# Varying a minibinder against the ferric uptake regulation protein

Target, the ferric uptake regulation protein: MSPPHDHQHCIDTAIETAASLCAEQGMRFTPIRRRVLALVWGGHQPVGAYGILDALKAAYPRAAPPTVYRALDFLIGLGLIHRIESMNAYVGCTHPAERHSGQFLICSQCRAAVELDDPNIAQAVRRGAQRMGFEARHQMIEITGLCPDCRDAPQP

Starting binder: MDKRILRRYRGRDRREMYALFNRFANRYRQEAVPFEGDDDENAGLWFVAGDLIFYINLNDFGVYVLTIIREE

A model of the two together, with the target as the first chain:
């Protein structure tokens, strides 16, 4: 189910995309913003703010919780990462230029998070909101269940 | 580590926003210190009071933002 992972390639691709998006919008993609994005992409599971802070302190001894929260807010605002509310943690966005929303499948056993990229779901939510006279500007959908590996694992 | 944003204040007037931030620091008897900014031009200030974190920064849209977070 998981492809052979080359986290460095995924990180490099995410960094290149972020740099292009920042340049397009006239925003600075600073070394700290770059490093935080790399840390968010660096693992299979969502990463919390304090894990990021600890990793930053090696190069930035004056890094503090606001350092990380500001960088995360910047990256979220550009659609480069998503916050997983149920885990209070962050993951990379696979299609940042096209999204103001996120849909995630979360395995209740291994805590892996996989982005569900389904425009039909996004459209259904927008239509429902419109019928109620509500202007939807942002949506986040977290779906818990079992990934194929955990679902199919033999029972002892 | 669960965080909650309790309050945000926004404004374009630096003097007014830092005056508000300093009133909070004085009320909680804390000395605000700089933190490493993710933006080269905007060192922010922050302090801790119990389980609350107060910080002030300039965002990329030219707006000063004072944020109060509770961590539990």
């Amino acid at each position: 189910m998981s492809p052979p992972h080359d986290h460095q390639h995924c990180i490099d691709t995410a960094i290149e995309t972020a740099a292009s998006l920042c340049a397009e919008q006239g925003m600075r993609f600073t070394p700290i913003r770059r490093r935080v994005l790399a840390l968010v992409w660096g693992g299979h599971q969502p990463v919390g703010a304090y894990g990021i802070l600890d990793a930053l302190k090696a190069a930035y001894p004056r890094a503090a919780p606001p350092t990380v929260y500001r960088a995360l807010d910047f990256l979220i605002g550009l659609g480069l990462i998503h916050r997983i509310e149920s885990m209070n943690a962050y993951v990379g966005c696979t299609h940042p230029a096209e999204r103001h929303s996120g849909q995630f499948l979360i395995c209740s056993q291994c805590r892996a998070a996989v982005e569900l990229d389904d425009p039909n779901i996004a459209q259904a939510v927008r239509r429902g909101a419109q019928r109620m006279g509500f202007e939807a500007r942002h949506q986040m959908i977290e779906i818990t269940g079992l990934c194929p590996d955990c679902r199919d694992a033999p029972q002892p | 580590m669960d965080k909650r944003i309790l309050r945000r204040y926004r404004g374009r007037d630096r003097r007014e926003m830092y005056a508000l931030f300093n009133r909070f620091a004085n009320r909680y008897r804390q000395e605000a210190v700089p933190f490493e900014g993710d933006d080269d031009e905007n060192a922010g200030l922050w302090f801790v009071a119990g389980d609350l974190i107060f910080y002030i920064n300039l965002n990329d849209f030219g707006v000063y933002v004072l944020t109060i977070i509770r961590e539990e």

Every structure and binding outcome here came from computational prediction, not measurement.

## 1. D38F

In silico, the D38F variant's affinity was on par with the starting binder's. The binder's loop residue Asp38 had formed salt bridges with target Arg33 and Arg70, whereas phenylalanine only grazed target Arg28, Thr30 and Ile32. Those bridges appeared dispensable. The starting binder remained the parent sequence, the base for further mutations.

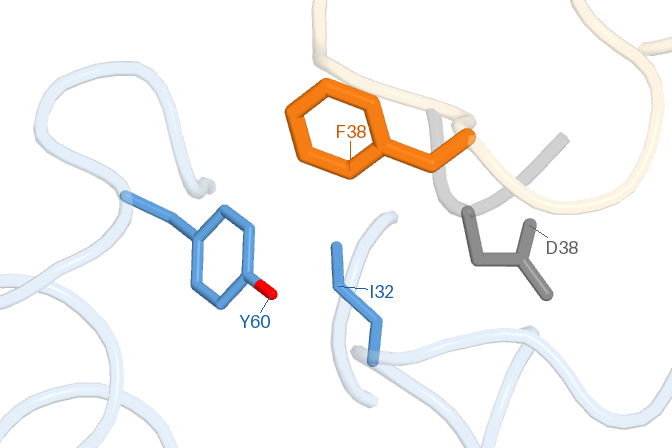
D38F near target Ile32 and Tyr60, with the old binder overlaid on the new pose, the old side chain gray, the new one orange and target residues blue. Each close-up shows one of several predicted models, with close polar atoms joined by dashes; only those that persist from model to model count as bonds in the text.

## 2. D39M

Carrying D39M, the binder was predicted to attach with equal firmness. Its loop residue Asp39 had only skimmed the target. Methionine settled against target Arg33, but that contact apparently added little, and the mutation was not kept.

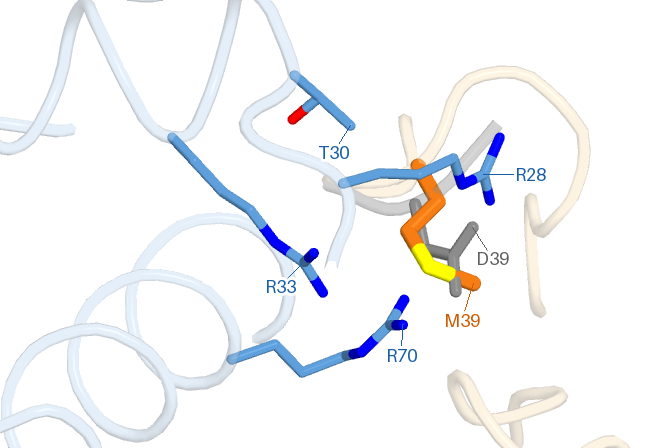
D39M with target Arg28, Thr30, Arg33 and Arg70.

## 3. D40S

As far as predicted binding went, D40S was neutral. In the same binder loop, Asp40 had brushed target Arg28 and Thr30, and serine brushed only Arg28. There was probably little to lose, and the parent sequence stood.

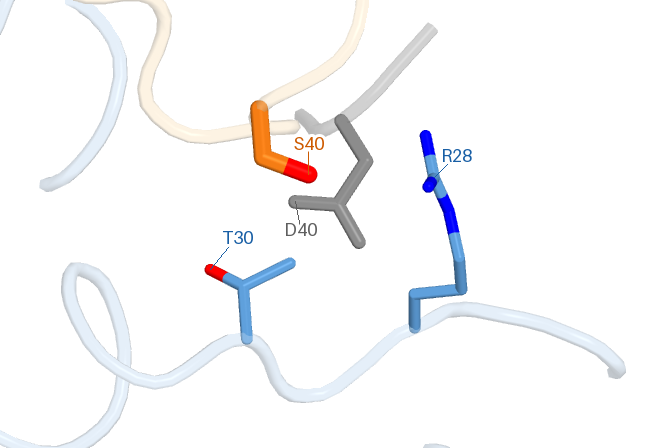
D40S beside target Arg28 and Thr30.

## 4. N57Y

Following N57Y, the modelled complex was more stable. Asn57, on the binder's fourth strand, had rested against target Arg70. Tyrosine kept that contact and added a hydrogen bond to target Asp73, so its longer reach and hydroxyl plausibly helped.

Elsewhere, binder Arg4 gained contacts with target Tyr69 and Asn88, while binder Glu36 lost a backbone hydrogen bond to target Arg62. This variant became the parent sequence.

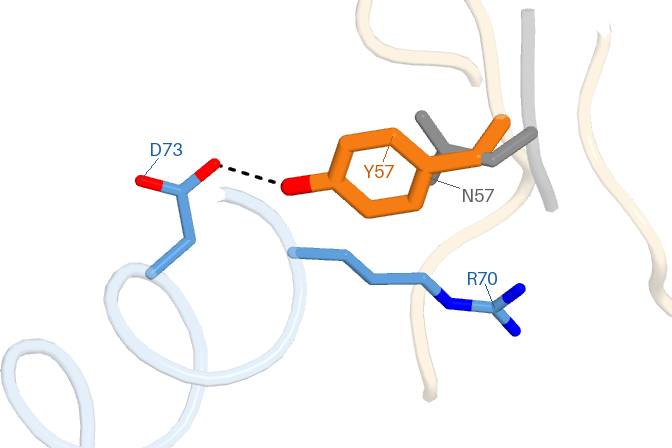
N57Y with target Arg70 and Asp73.

## 5. D38M

With D38M, the predicted complex seemed just as tightly bound. Binder Asp38 had held a hydrogen bond to target Thr30 and a salt bridge to Arg33. Methionine instead lay against target Ile32, Tyr60 and Arg62, while binder Asp39 gained hydrogen bonds to target Tyr60 and the Ile32 backbone. Gains may have balanced losses, and the mutation was set aside.

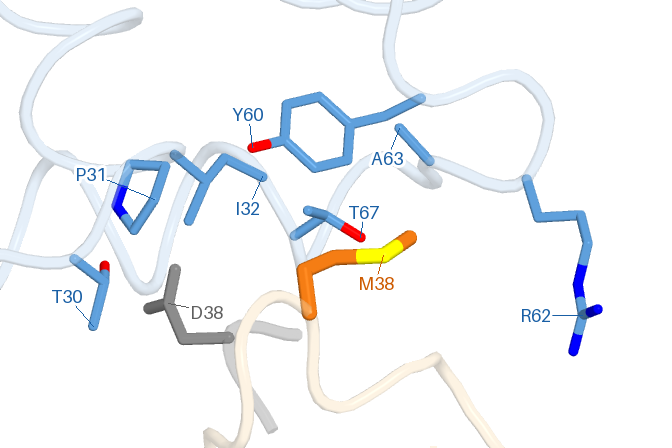
D38M among target Thr30, Ile32, Tyr60 and Arg62.

## 6. D38E

The D38E variant's computed affinity declined relative to the parent sequence. Glutamate, one carbon longer, still touched target Thr30 and Arg33 but lacked aspartate's hydrogen bond and salt bridge to them. Links from binder Asp2 to target Arg83 and from binder Arg4 to target Tyr69 also went, although binder Glu71 gained a hydrogen bond to that tyrosine.

Since phenylalanine and methionine had shed aspartate's polar contacts without penalty, the local losses alone did not explain the decline. Asp38 stayed.

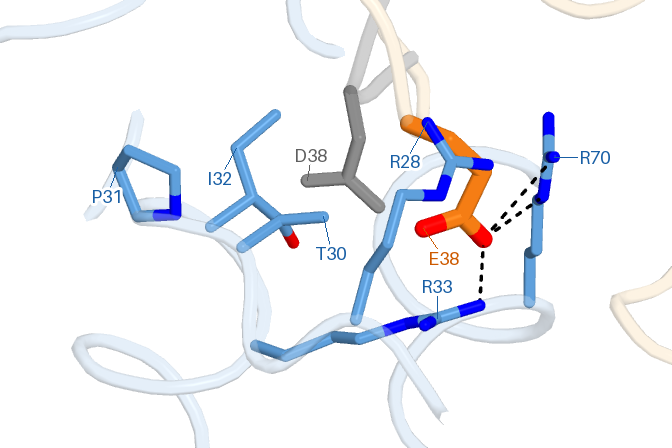
D38E near target Thr30, Arg33 and Arg70.

## 7. Y55W

Carrying Y55W, the binder was expected to attach less firmly. On its fourth strand, tryptophan met target Pro66 and Tyr69, just as Tyr55 had. Binder Asp2 lost its salt bridge to target Arg83, and binder Arg4 let go of target Tyr69 and Asn88. The bulkier ring may have fitted this surface less well, and it was dropped.

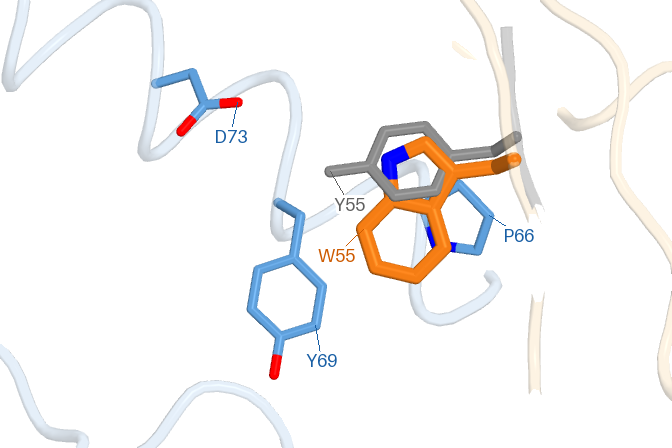
Y55W with target Pro66, Tyr69 and Asp73.

## 8. Y55F

For predicted binding, Y55F was beneficial. Phenylalanine preserved tyrosine's contacts with target Pro66 and Tyr69. Binder Asp2 and Arg4 lost the same contacts as with tryptophan, so those losses could not account for the opposite outcomes.

One reading is that this largely nonpolar patch preferred a compact ring without a polar group, which is costly to remove from water. Y55F joined N57Y in the parent sequence.

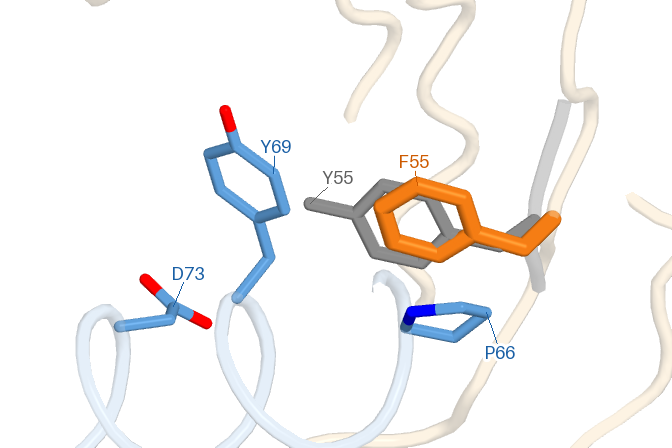
Y55F with target Pro66, Tyr69 and Asp73.

## 9. D38N

Following D38N, the complex was computed to be equally stable. Asparagine, similar to aspartate in shape but uncharged, kept the binder loop's hydrogen bond to target Thr30 and added one to Arg33. This again suggested that the charge was optional. The parent sequence was unchanged.

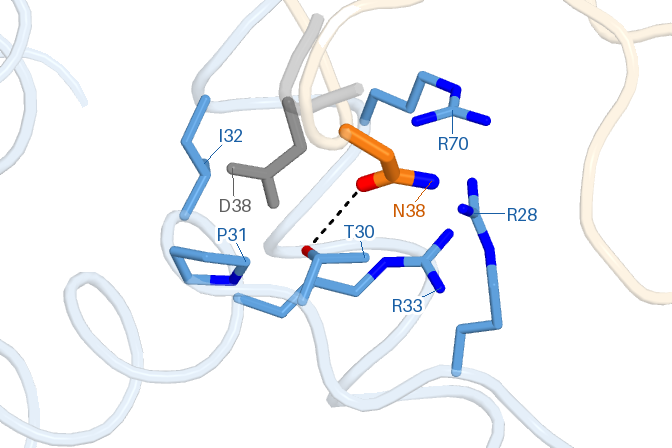
D38N near target Thr30, Arg33 and Arg70.

## 10. K3Y

With K3Y, the modelled complex seemed more tightly bound. Lys3, on the binder's first strand, had touched target Asn88 and hydrogen-bonded to it through the backbone. Tyrosine retained that bond and nestled among target Ala49, Tyr50, Leu53, Pro65 and Tyr69. Binder Met1 also came against target Tyr50.

An aromatic ring probably covered this hydrophobic patch better than a flexible, charged lysine could. K3Y was carried into the parent sequence.

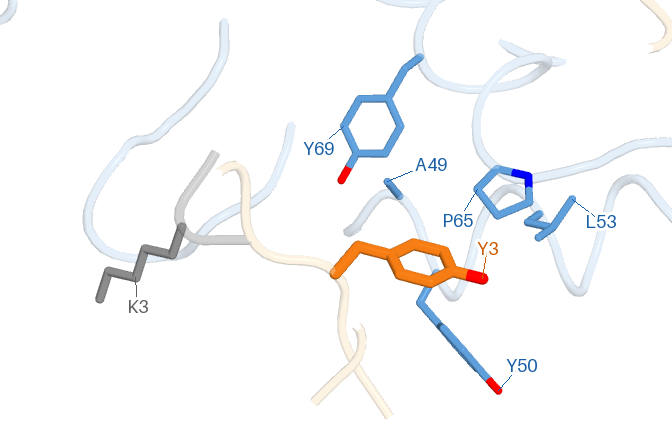
K3Y among target Ala49, Tyr50, Leu53, Pro65 and Tyr69, with the old binder overlaid on the new pose.

## 11. W46M

In silico, the W46M variant's affinity matched that of the parent sequence. Trp46, on the binder's third strand, had spanned target Ala64, Pro65 and Pro66, while methionine reached only Pro66. Binder Phe35 also lost touch with target Arg70. A new salt bridge from binder Asp40 to target Arg62 may have compensated. Trp46 was retained.

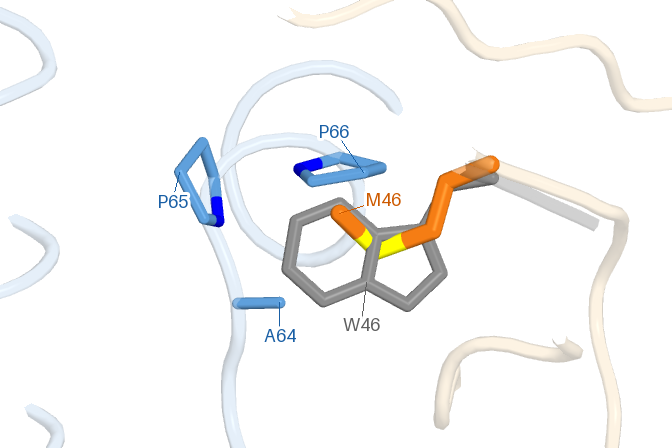
W46M beside target Ala64, Pro65 and Pro66.

## 12. D39Y

Carrying D39Y, the binder was predicted to hold on just as firmly. Its loop traded a salt bridge with target Arg28 for tyrosine contacts with target Arg28, Thr30, Arg33 and Arg70. Aromatic rings can lie favorably along arginines, but here that seemed only to replace what was lost. The mutation was not adopted.

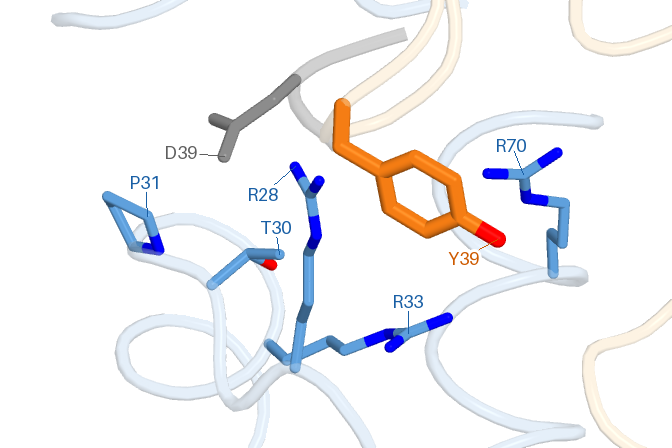
D39Y with target Arg28, Thr30, Arg33 and Arg70.

## 13. R10H

As far as modelled binding went, R10H made no real difference. Arg10, on the binder's first strand, had formed a salt bridge with target Asp73, and the shorter, mostly uncharged histidine found no lasting partner. The bridge appeared to contribute little, though Arg10 stayed in the parent sequence.

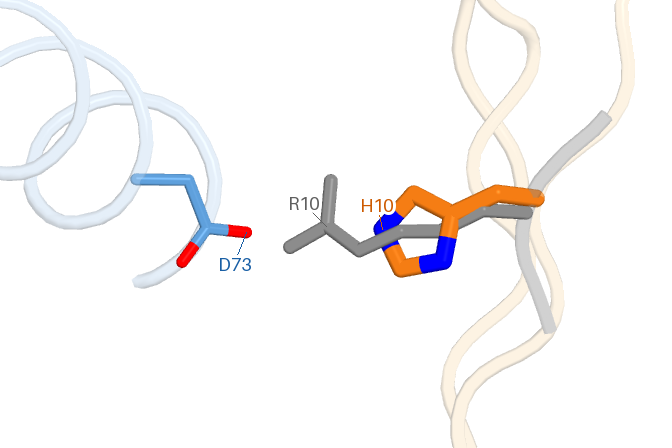
R10H with target Asp73.

## 14. G37Y

Following G37Y, the predicted complex was about as stable as before. Gly37, in the binder's loop, had scarcely met the target. Tyrosine leaned on target Ile32, Arg33, Thr67, Arg70 and Ala71 and hydrogen-bonded to Arg33, while the backbones of binder Ala43 and Leu58 bonded to target Arg70.

However, binder Phe35, Glu36 and Asp38 lost interactions with target Thr67, Arg62 and Arg70, respectively. The ring may have gained its place at its neighbors' expense, and it was not kept.

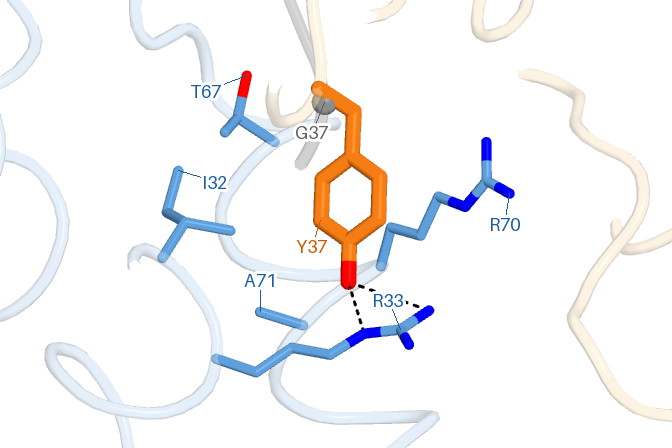
G37Y among target Ile32, Arg33, Thr67, Arg70 and Ala71.

## 15. F35I

With F35I, the computed complex seemed just as tightly bound. On the binder's second strand, isoleucine kept phenylalanine's contacts with target Pro66 and Arg70 but not Thr67. Binder Arg10 and Asp38 lost their salt bridges, while binder Ala43 gained a backbone hydrogen bond to target Arg70. A smaller hydrophobic side chain apparently sufficed, but Phe35 remained.

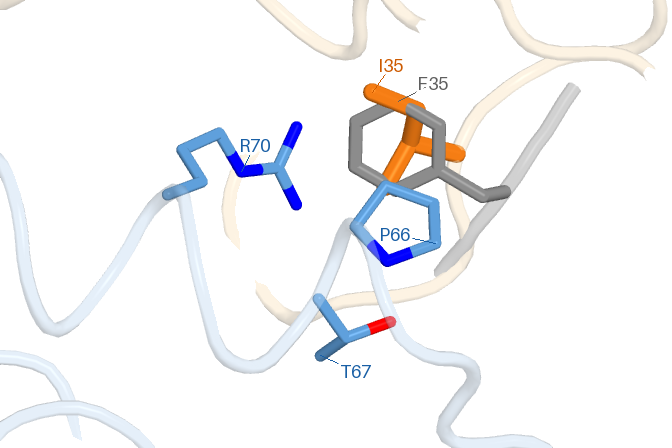
F35I beside target Pro66, Thr67 and Arg70.

## 16. D60G

The D60G variant's predicted affinity was level with that of the parent sequence. Binder loop residue Asp60 had touched target Met27 and Phe74 and formed a salt bridge with Arg33, all of which glycine merely grazed. New contacts from binder Leu58 to target Arg70 and from binder Phe61 to target Phe74 may have made up the difference. The mutation was left out.

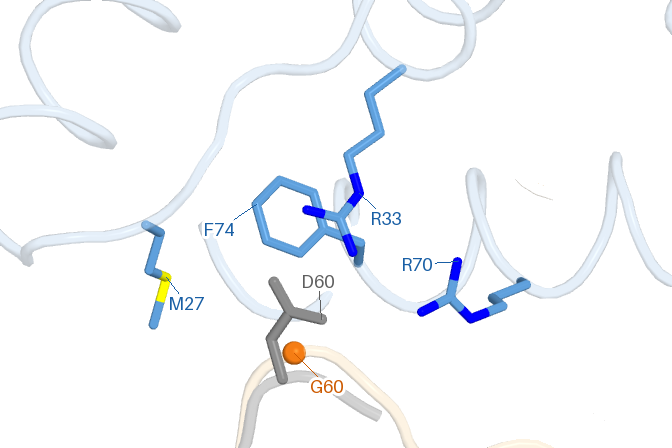
D60G with target Met27, Arg33, Arg70 and Phe74.

## What this target wants from a binder

The best design combined K3Y, Y55F and N57Y, and its predicted binding ranked far above the starting binder's, with a confidently modelled interface.

Final sequence: MDYRILRRYRGRDRREMYALFNRFANRYRQEAVPFEGDDDENAGLWFVAGDLIFFIYLNDFGVYVLTIIREE

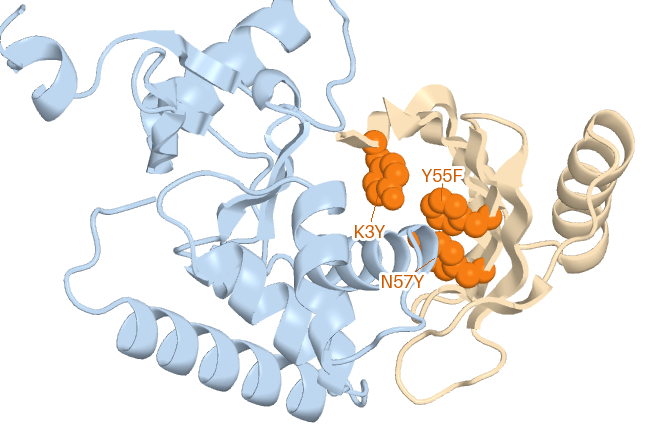
The final complex, with the target pale blue, the binder pale orange and the side chains changed by K3Y, Y55F and N57Y as orange spheres.

The predictions favored aromatic side chains on the binder's strands, facing the target's helices. Position 3 did better with tyrosine against target Ala49, Tyr50, Leu53, Pro65 and Tyr69. Position 55 preferred phenylalanine against target Pro66 and Tyr69, and position 57 preferred a tyrosine that lay along target Arg70 and hydrogen-bonded to Asp73. Binder Phe35 and Trp46 also covered target Pro66, though each tolerated a smaller hydrophobic replacement.

The binder's acidic loops faced the target's arginines, yet no salt bridge tested appeared essential, and extra bulk at positions 37 to 39 brought no predicted gain. The mutations to avoid, according to the predictions, were tryptophan at binder position 55 and glutamate at position 38.